The target was the large ribosomal subunit protein eL18 of Methanopyrus kandleri: MTWAPTGPTNVELRKLIRDLKKAACEYNAPVWRDVAERLSRPRRQRAEVNVGKLDGLARRGVIQEEETVLVPGKVLGDGVITQPLRVAAWRFSRTARMKIEAAGGECLTIRELLEENPEGSYIRIIE

The starting binder was an antibody Fv: VH: QVQLQESGPGLVKPSETLSLTCTVSGFSEPFQRGHWVRQAPGKGLEWLGVITQVGYTEYNTPFTSRLTISVDTSKNQFSLKLSSVTAADTAVYYCARLYDGYFDHWGQGTLVTVSS VL: EIVLTQSPDFQSVTPKEKVTITCRASQSVIYFLHWYQQKPDQSPKLLIKHASILESGIPSRFSGSGSGTDFTLTINSLEAEDAATYYCQQSRRLRSTFGQGTKLEIK

Co-folded model of the target and the binder:
């Protein structure tokens, strides 16, 4: 039986996963290892989260005001977002980005979040 | 490049309403959060308030009774109205775009003088 | 409301000296603290974002440090063009606030 590829085939995603694992060790930040593991899943098993879900979690107090939401996958545009949320993800649909930003929120890539917050403080993973 | 420009009257009589508009141009996307900041002569920066594209606003506490910020999403503009002005409201008024927590673009500022 | 208190309010400095300006927050802003430079008759200009990240195009003599409630802007070797007023700003809350400012003048 020949060797089969494991993990993501996207070059940019593989680079991100490697960098997250390095950061987890370098900064003693287990959150980055957790994110790396979630992103290593097959594409169909990665998170896909609609903005409406994020809004509901924020209104119920699951997402705290001081936290940055991290979706280890794609943020989609279904639903309404009624408050500014700071969201990091692998990808955003155009609709999701527009809705988040129109409500005064921010859309970051996971790499951007890693660069500004390498210690991984105040991150809430949502999937 | 994103550019912000304030427009409106430079002179306002006491007790009247100060009205300014910020036009955001050079964009591929609508602005995220529009802020008004002012600076009285010789003084520091004073944050006035913020508006989002969905009309959510927050105002600095001393101004809650006099300040209204509004948005025109079709023109990518946001506006300030400050009622019942006095000489203490004489200042340079800036509009600014906040992105990722910091103000990455500022208008050039417009001096508004409150005088009879 | 998060109050930012800068120190000093004013400093007269000699070129080539190291200058340190502090900003203290009344409650934690984590790393959501940014520094601006304002020269007379100009709009503020971003120097440092997220406590320590130098904005593109800003000279490397500027640096920022700190987290939580205590932050520092450092100008390692002052140039004459650095005479200006410096402000910190927090973005931990949507109600953004500025420090009162620190004016640097050349002796």
């Amino acid at each position: 039986m020949t060797w089969a590829p494991t993990g993501p085939t996207n070059v940019e995603l593989r680079k991100l996963i490697r960098d997250l694992k390095k950061a987890a060790c370098e900064y003693n930040a287990p959150v980055w290892r957790d994110v790396a593991e979630r992103l290593s899943r097959p594409r169909r098993q990665r998170a896909e989260v609609n903005v409406g879900k994020l809004d509901g979690l924020a209104r119920r107090g699951v997402i705290q005001e001081e936290e940055t939401v991290l979706v280890p996958g794609k943020v989609l545009g279904d639903g309404v977002i009624t408050q500014p949320l700071r969201v990091a993800a692998w990808r955003f649909s155009r609709t999701a980005r527009m809705k988040i930003e129109a409500a005064g929120g921010e859309c970051l890539t996971i790499r951007e979040l890693l660069e500004e917050n390498p210690e991984g403080s105040y991150i809430r993973i949502i999937e | 490049q994103v550019q912000l420009q304030e427009s409106g009257p430079g002179l306002v009589k006491p007790s009247e309403t100060l009205s300014l508009t910020c036009t955001v141009s050079g964009f591929s996307e609508p602005f995220q959060r529009g802020h008004w900041v002012r600076q009285a002569p010789g003084k520091g920066l004073e944050w006035l308030g913020v508006i989002t594209q969905v009309g959510y606003t927050e105002y600095n506490t001393p101004f809650t009774s006099r300040l209204t910020i509004s948005v025109d999403t079709s023109k990518n503009q946001f506006s300030l109205k400050l009622s019942s002005v006095t000489a203490a409201d004489t200042a340079v008024y800036y509009c600014a775009r906040l992105y990722d927590g910091y103000f990455d673009h500022w208008g050039q500022g417009t001096l508004v003088t409150v005088s009879s | 409301e998060i109050v930012l208190t800068q120190s000093p309010d004013f400093q007269s400095v000699t070129p080539k000296e190291k200058v340190t300006i502090t900003c203290r927050a009344s409650q934690s802003v984590i790393y959501f603290l940014h520094w601006y430079q304002q020269k007379p008759d100009q709009s503020p200009k971003l120097l440092i974002k997220h406590a320590s990240i130098l904005e593109s195009g800003i000279p490397s003599r500027f640096s920022g440090s700190g987290s939580g409630t205590d932050f520092t802007l450092t100008i390692n070797s002052l140039e004459a063009e650095d005479a200006a007023t410096y402000y910190c700003q927090q973005s931990r809350r949507l109600r953004s606030t500025f420090g009162q400012g620190t004016k640097l003048e050349i002796k």

The site was rich in glutamate. VH lay against a helix end and the adjoining loop, from target Glu101 to Glu106, where Gly104 and Gly105 left the backbone accessible. VL reached the target's Glu65, Glu66, Glu116, Asn117 and Tyr122. Binder residues are labelled VH or VL and numbered sequentially along each chain. All structures and outcomes here were predicted by computation, and none was tested experimentally. Each design was made from the best one so far, the template, and compared with it.

VH Y56W was predicted to stabilize the complex. The tyrosine in CDR-H2 had rested on target Pro84, and the tryptophan covered Gln83 as well, probably burying more surface with its larger ring system. This design became the template.

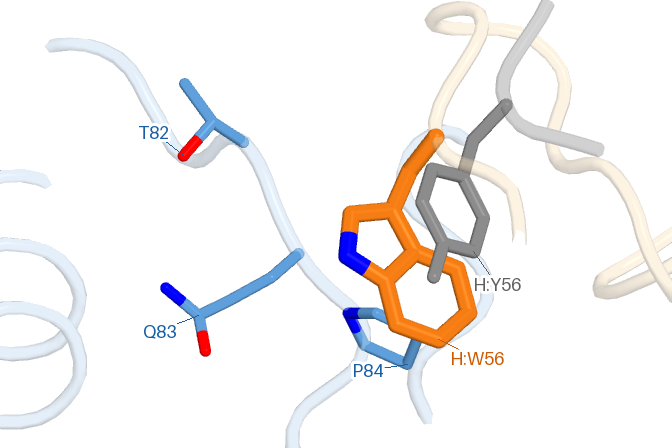
VH Y56W beside target Thr82, Gln83 and Pro84, with the old side chain in gray, the new one in orange and target residues in blue. Each close-up shows one of several predicted models, with close polar atoms joined by dashes; a bond that most other predictions lack is treated as absent in the text.

VH Q32R + L98E was computed to be favorable and was carried forward. The pose shifted, and position 32 in CDR-H1 exchanged contacts with target Gly104 and Gly105 for a hydrogen bond to the Cys107 backbone. In CDR-H3, VH Tyr99 gained a hydrogen bond to target Glu112. These changes apparently outweighed two like-charge approaches: VH Arg32 to target Arg97, and VH Glu98, replacing a leucine without lasting contacts, to target Glu106. Neither mutation could be credited alone.

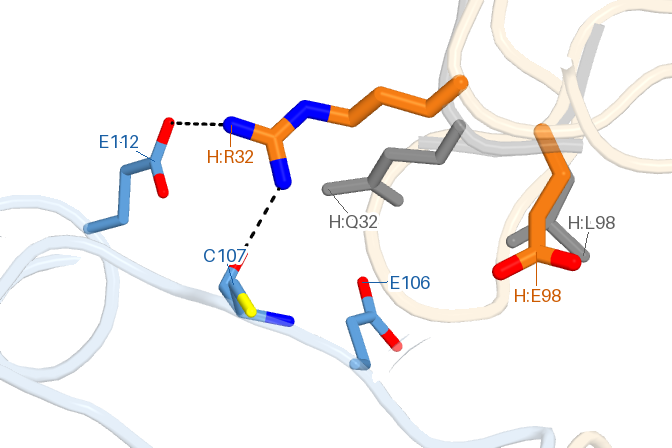
VH Q32R + L98E with target Glu106, Cys107 and Glu112, the old binder overlaid on the new pose.

VH R33Q left predicted binding about the same, and the template stood. The CDR-H1 arginine had hydrogen-bonded to the backbone of target Gly104 and Gly105. Glutamine kept the Gly104 bond in a shifted pose, suggesting that a positive charge was dispensable here.

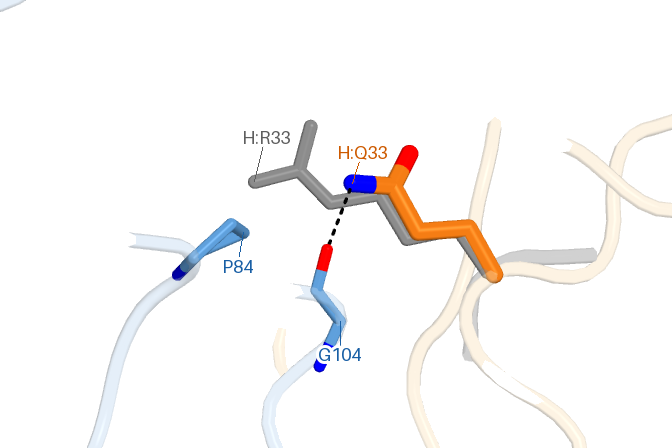
VH R33Q with target Pro84 and Gly104, the old binder overlaid on the new pose.

VL R93Y was predicted to diminish binding sharply. The CDR-L3 arginine had formed a salt bridge with target Glu65, whereas tyrosine merely lay against Glu65 and Glu66, and the pose moved. Neutral packing seemed a poor substitute for charge pairing on this acidic loop, and the arginine stayed.

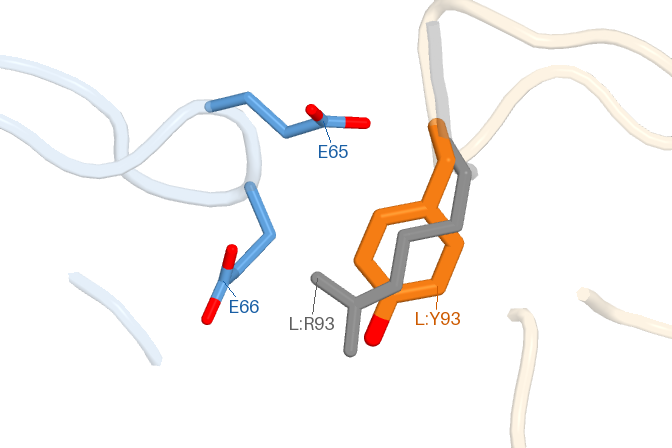
VL R93Y with target Glu65 and Glu66, the old binder overlaid on the new pose.

VH T52N was predicted to boost binding greatly and gave the new template. Threonine had made no persistent target contact in the previous template, but asparagine hydrogen-bonded to the backbone of target Glu101. VH Val54 also settled against that residue, and VH Arg33 against target Glu106. The amide's longer reach may have anchored CDR-H2 on the helix end.

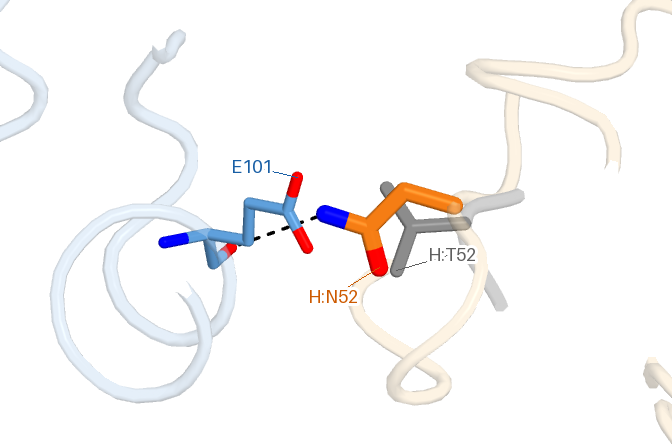
VH T52N beside target Glu101.

VL I53K was computed to be roughly neutral and was not kept. The CDR-L2 isoleucine had touched target Glu116, while lysine lay on Pro118 and formed no salt bridge despite the nearby glutamates.

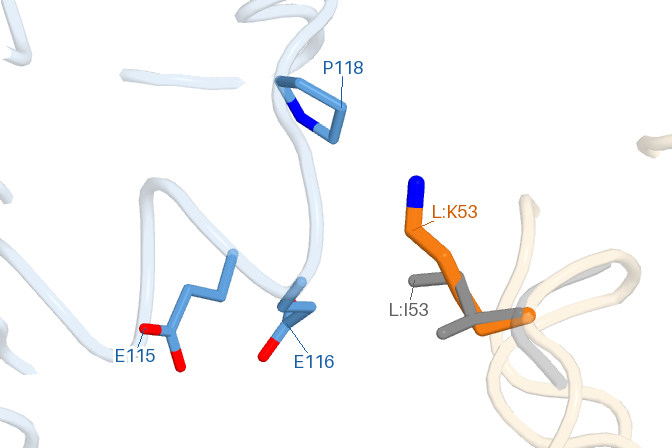
VL I53K with target Glu115, Glu116 and Pro118.

With VL Y31S, the complex was predicted to be strongly destabilized. The CDR-L1 tyrosine had both packed against and hydrogen-bonded to target Glu116 and Asn117. Serine only grazed target Tyr122, and the pose shifted, with VH Arg32 and Tyr99 losing their bonds to target Glu112. A hydroxyl without the ring's reach and surface was apparently insufficient, and the tyrosine was retained.

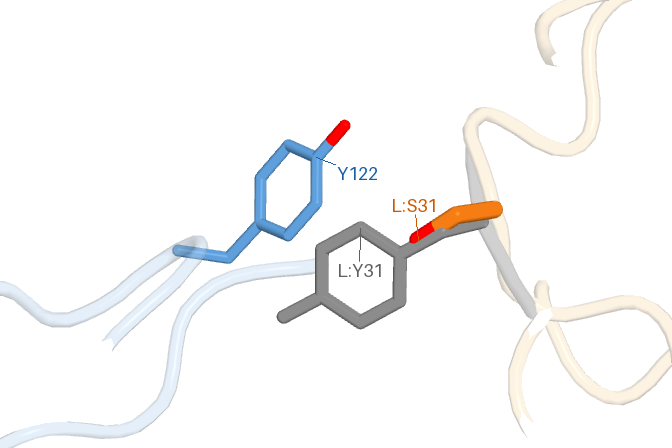
VL Y31S with target Tyr122, the old binder overlaid on the new pose.

VH R33P was computed to be highly unfavorable and was discarded. Arginine had bonded to the target's Gly104 and Gly105 backbone and, in this template, formed a salt bridge with Glu106. The proline design could not be placed reliably on the target. Since glutamine had been tolerated, the likelier causes were proline's constrained backbone and inability to donate a hydrogen bond, rather than the lost charge.

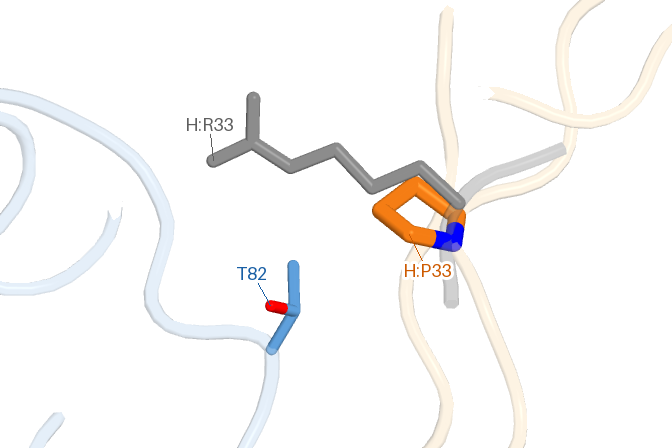
VH R33P with target Thr82, the old binder overlaid on the new pose.

VH R32K + VL I30L made little difference to predicted stability. VH Arg32 had by now paired with target Glu112, whereas lysine only brushed it and Cys107. In CDR-L1, leucine met target Glu66 and Tyr122 just as isoleucine had. The contacts did not explain why the lost salt bridge cost so little. The template was unchanged.

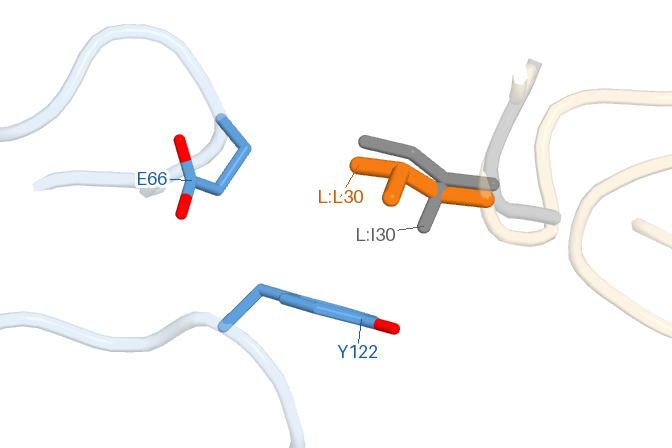
VL I30L with target Glu66 and Tyr122.

VH D100T + G101R was predicted to stabilize the complex, and both CDR-H3 mutations entered the template. The aspartate had formed a salt bridge with target Arg86 but sat close to Glu106 and Glu116; threonine instead packed against target Leu108 and Glu112. Where glycine had made no lasting contact, arginine paired with target Glu106 and lay along Arg86 despite their like charges. The loop probably suited the acidic surface better, although the two contributions were not separated.

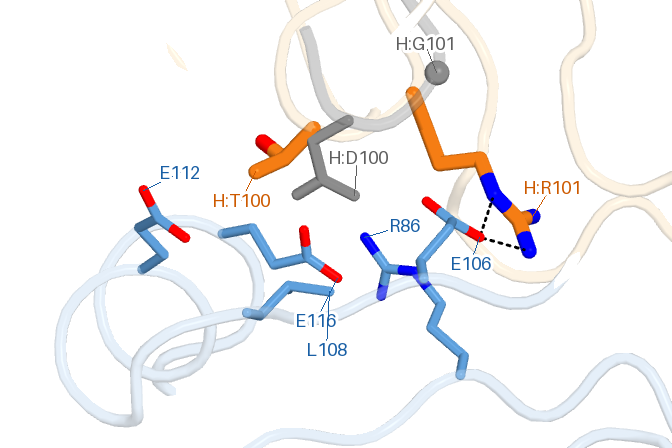
VH D100T + G101R among target Arg86, Glu106, Leu108, Glu112 and Glu116.

VH N52K + VL Y31Q was predicted to diminish binding severely and was dropped. It removed both the asparagine bonded to the target's Glu101 backbone and the tyrosine holding Glu116 and Asn117. No dependable binding arrangement emerged, and either loss, or both, could have been responsible.

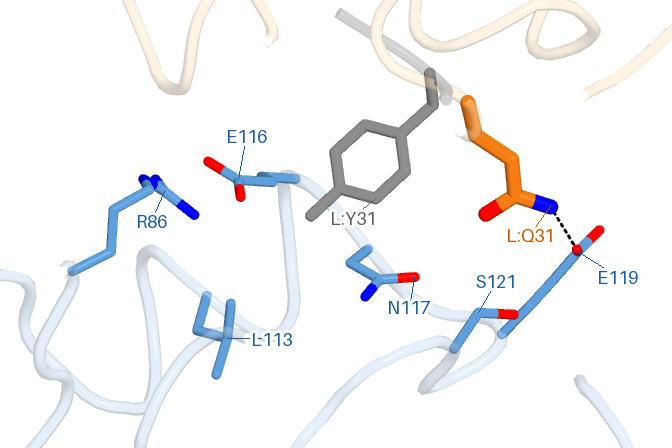
VL Y31Q with target Arg86, Leu113, Glu116, Asn117, Glu119 and Ser121.

VL I30K + Y31V was computed to be very unfavorable, so the template stood. Lysine preserved the isoleucine's packing with target Glu66 and Tyr122 and added a hydrogen bond to the Glu66 backbone. Valine, however, scarcely reached target Glu116 and made none of the tyrosine's hydrogen bonds. Given the result for VL Y31S, the missing tyrosine was the more plausible cause.

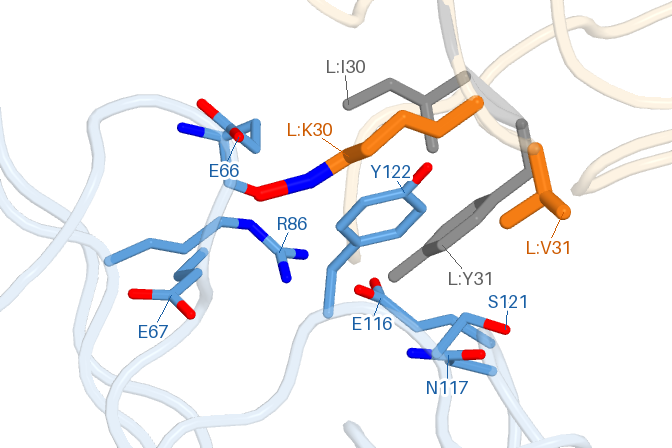
VL I30K + Y31V with target residues including Glu66, Glu116, Asn117 and Tyr122.

Predicted binding hardly changed with VH R32K + VL I53R, which was not adopted. This time lysine maintained the salt bridge to target Glu112. The new VL arginine kept contact with target Glu116 and bonded to the Glu115 backbone, a gain perhaps offset by contacts lost at VH Arg33, Tyr99 and Thr100.

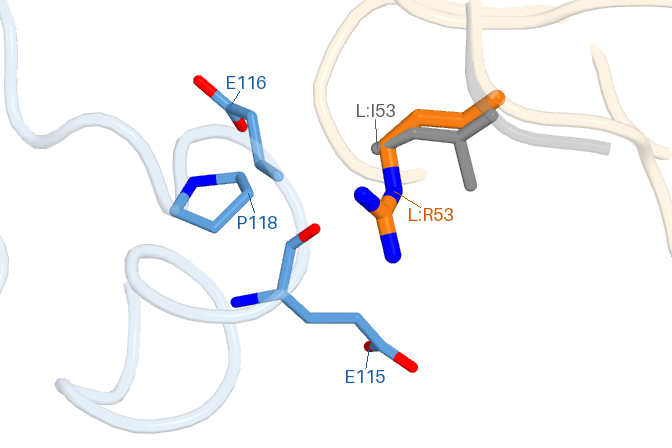
VL I53R with target Glu115, Glu116 and Pro118.

VH R33Y was computed to be about neutral, and arginine remained in the template. Tyrosine gave up the bond to target Gly104 and the salt bridge to Glu106, but still packed against Glu106 and bonded to the Gly105 backbone. As with glutamine, a hydrogen bond to this glycine loop appeared to suffice.

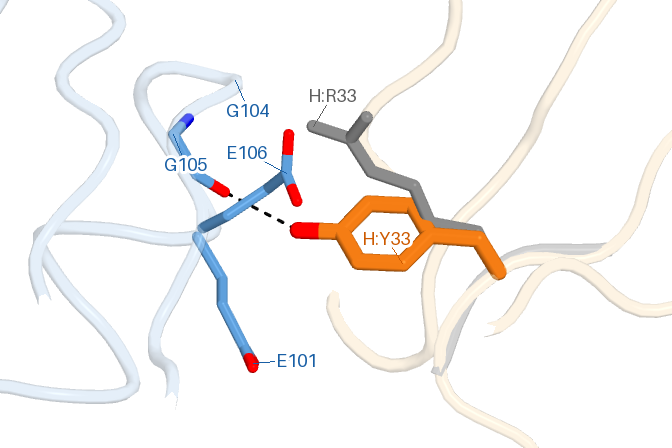
VH R33Y with target Glu101, Gly104, Gly105 and Glu106.

VH V54I + VL I30F was predicted neither to boost nor to diminish binding appreciably, and was not kept. In CDR-H2, isoleucine added target Met98 to the valine's contacts with Glu101 and Ala102. The VL phenylalanine met the same target residues as before, Glu66 and Tyr122. The added bulk brought no evident net benefit.

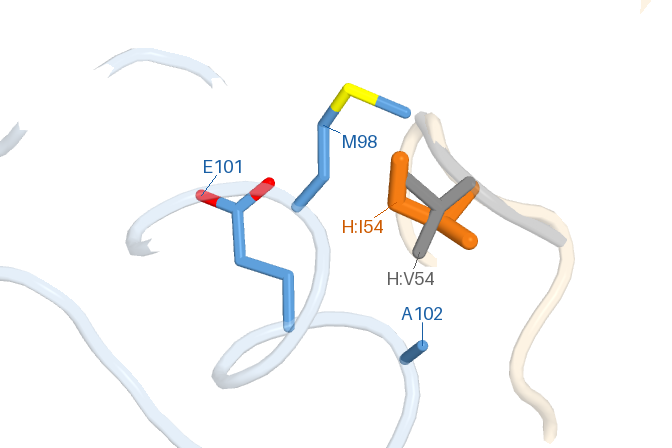
VH V54I with target Met98, Glu101 and Ala102.

The best design overall carried VH Q32R + T52N + Y56W + L98E + D100T + G101R, with VL unchanged. Its interface was modelled with confidence, and it was predicted to bind far better than the starting Fv.

Its sequence was: VH: QVQLQESGPGLVKPSETLSLTCTVSGFSEPFRRGHWVRQAPGKGLEWLGVINQVGWTEYNTPFTSRLTISVDTSKNQFSLKLSSVTAADTAVYYCAREYTRYFDHWGQGTLVTVSS VL: EIVLTQSPDFQSVTPKEKVTITCRASQSVIYFLHWYQQKPDQSPKLLIKHASILESGIPSRFSGSGSGTDFTLTINSLEAEDAATYYCQQSRRLRSTFGQGTKLEIK

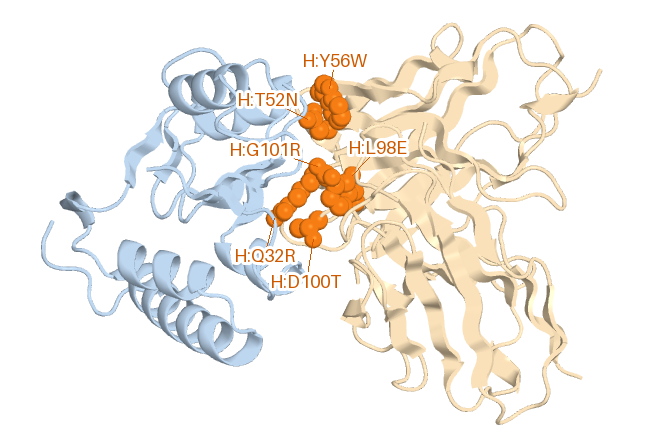
The whole final complex, with the target in pale blue, the binder in pale orange and side chains that differ from the start as orange spheres.

The predictions favored a binder that hydrogen-bonded to the target's exposed backbone and complemented its glutamates. The clearest preferences were for asparagine at VH 52, reaching the target's Glu101 backbone; tyrosine at VL 31, packing against and bonding to target Glu116 and Asn117; and arginine at VL 93, paired with target Glu65. Tryptophan was preferred to tyrosine at VH 56, where it finally rested on target Gly104. VH 33 accepted arginine, glutamine or tyrosine, each able to bond to the target's glycine loop.

On the evidence of paired mutations, the predictions also favored threonine at VH 100 with arginine at VH 101 facing target Glu106, and arginine at VH 32, ultimately facing target Glu112, with glutamate at VH 98. Lysine at VH 32, other hydrophobic residues at VH 54 and VL 30, and basic residues at VL 53 were tolerated in the designs tried, without clear gain. The changes to avoid were proline at VH 33, exchanging the charge at VL 93 for a neutral ring, and replacing VL Tyr31 with a smaller side chain.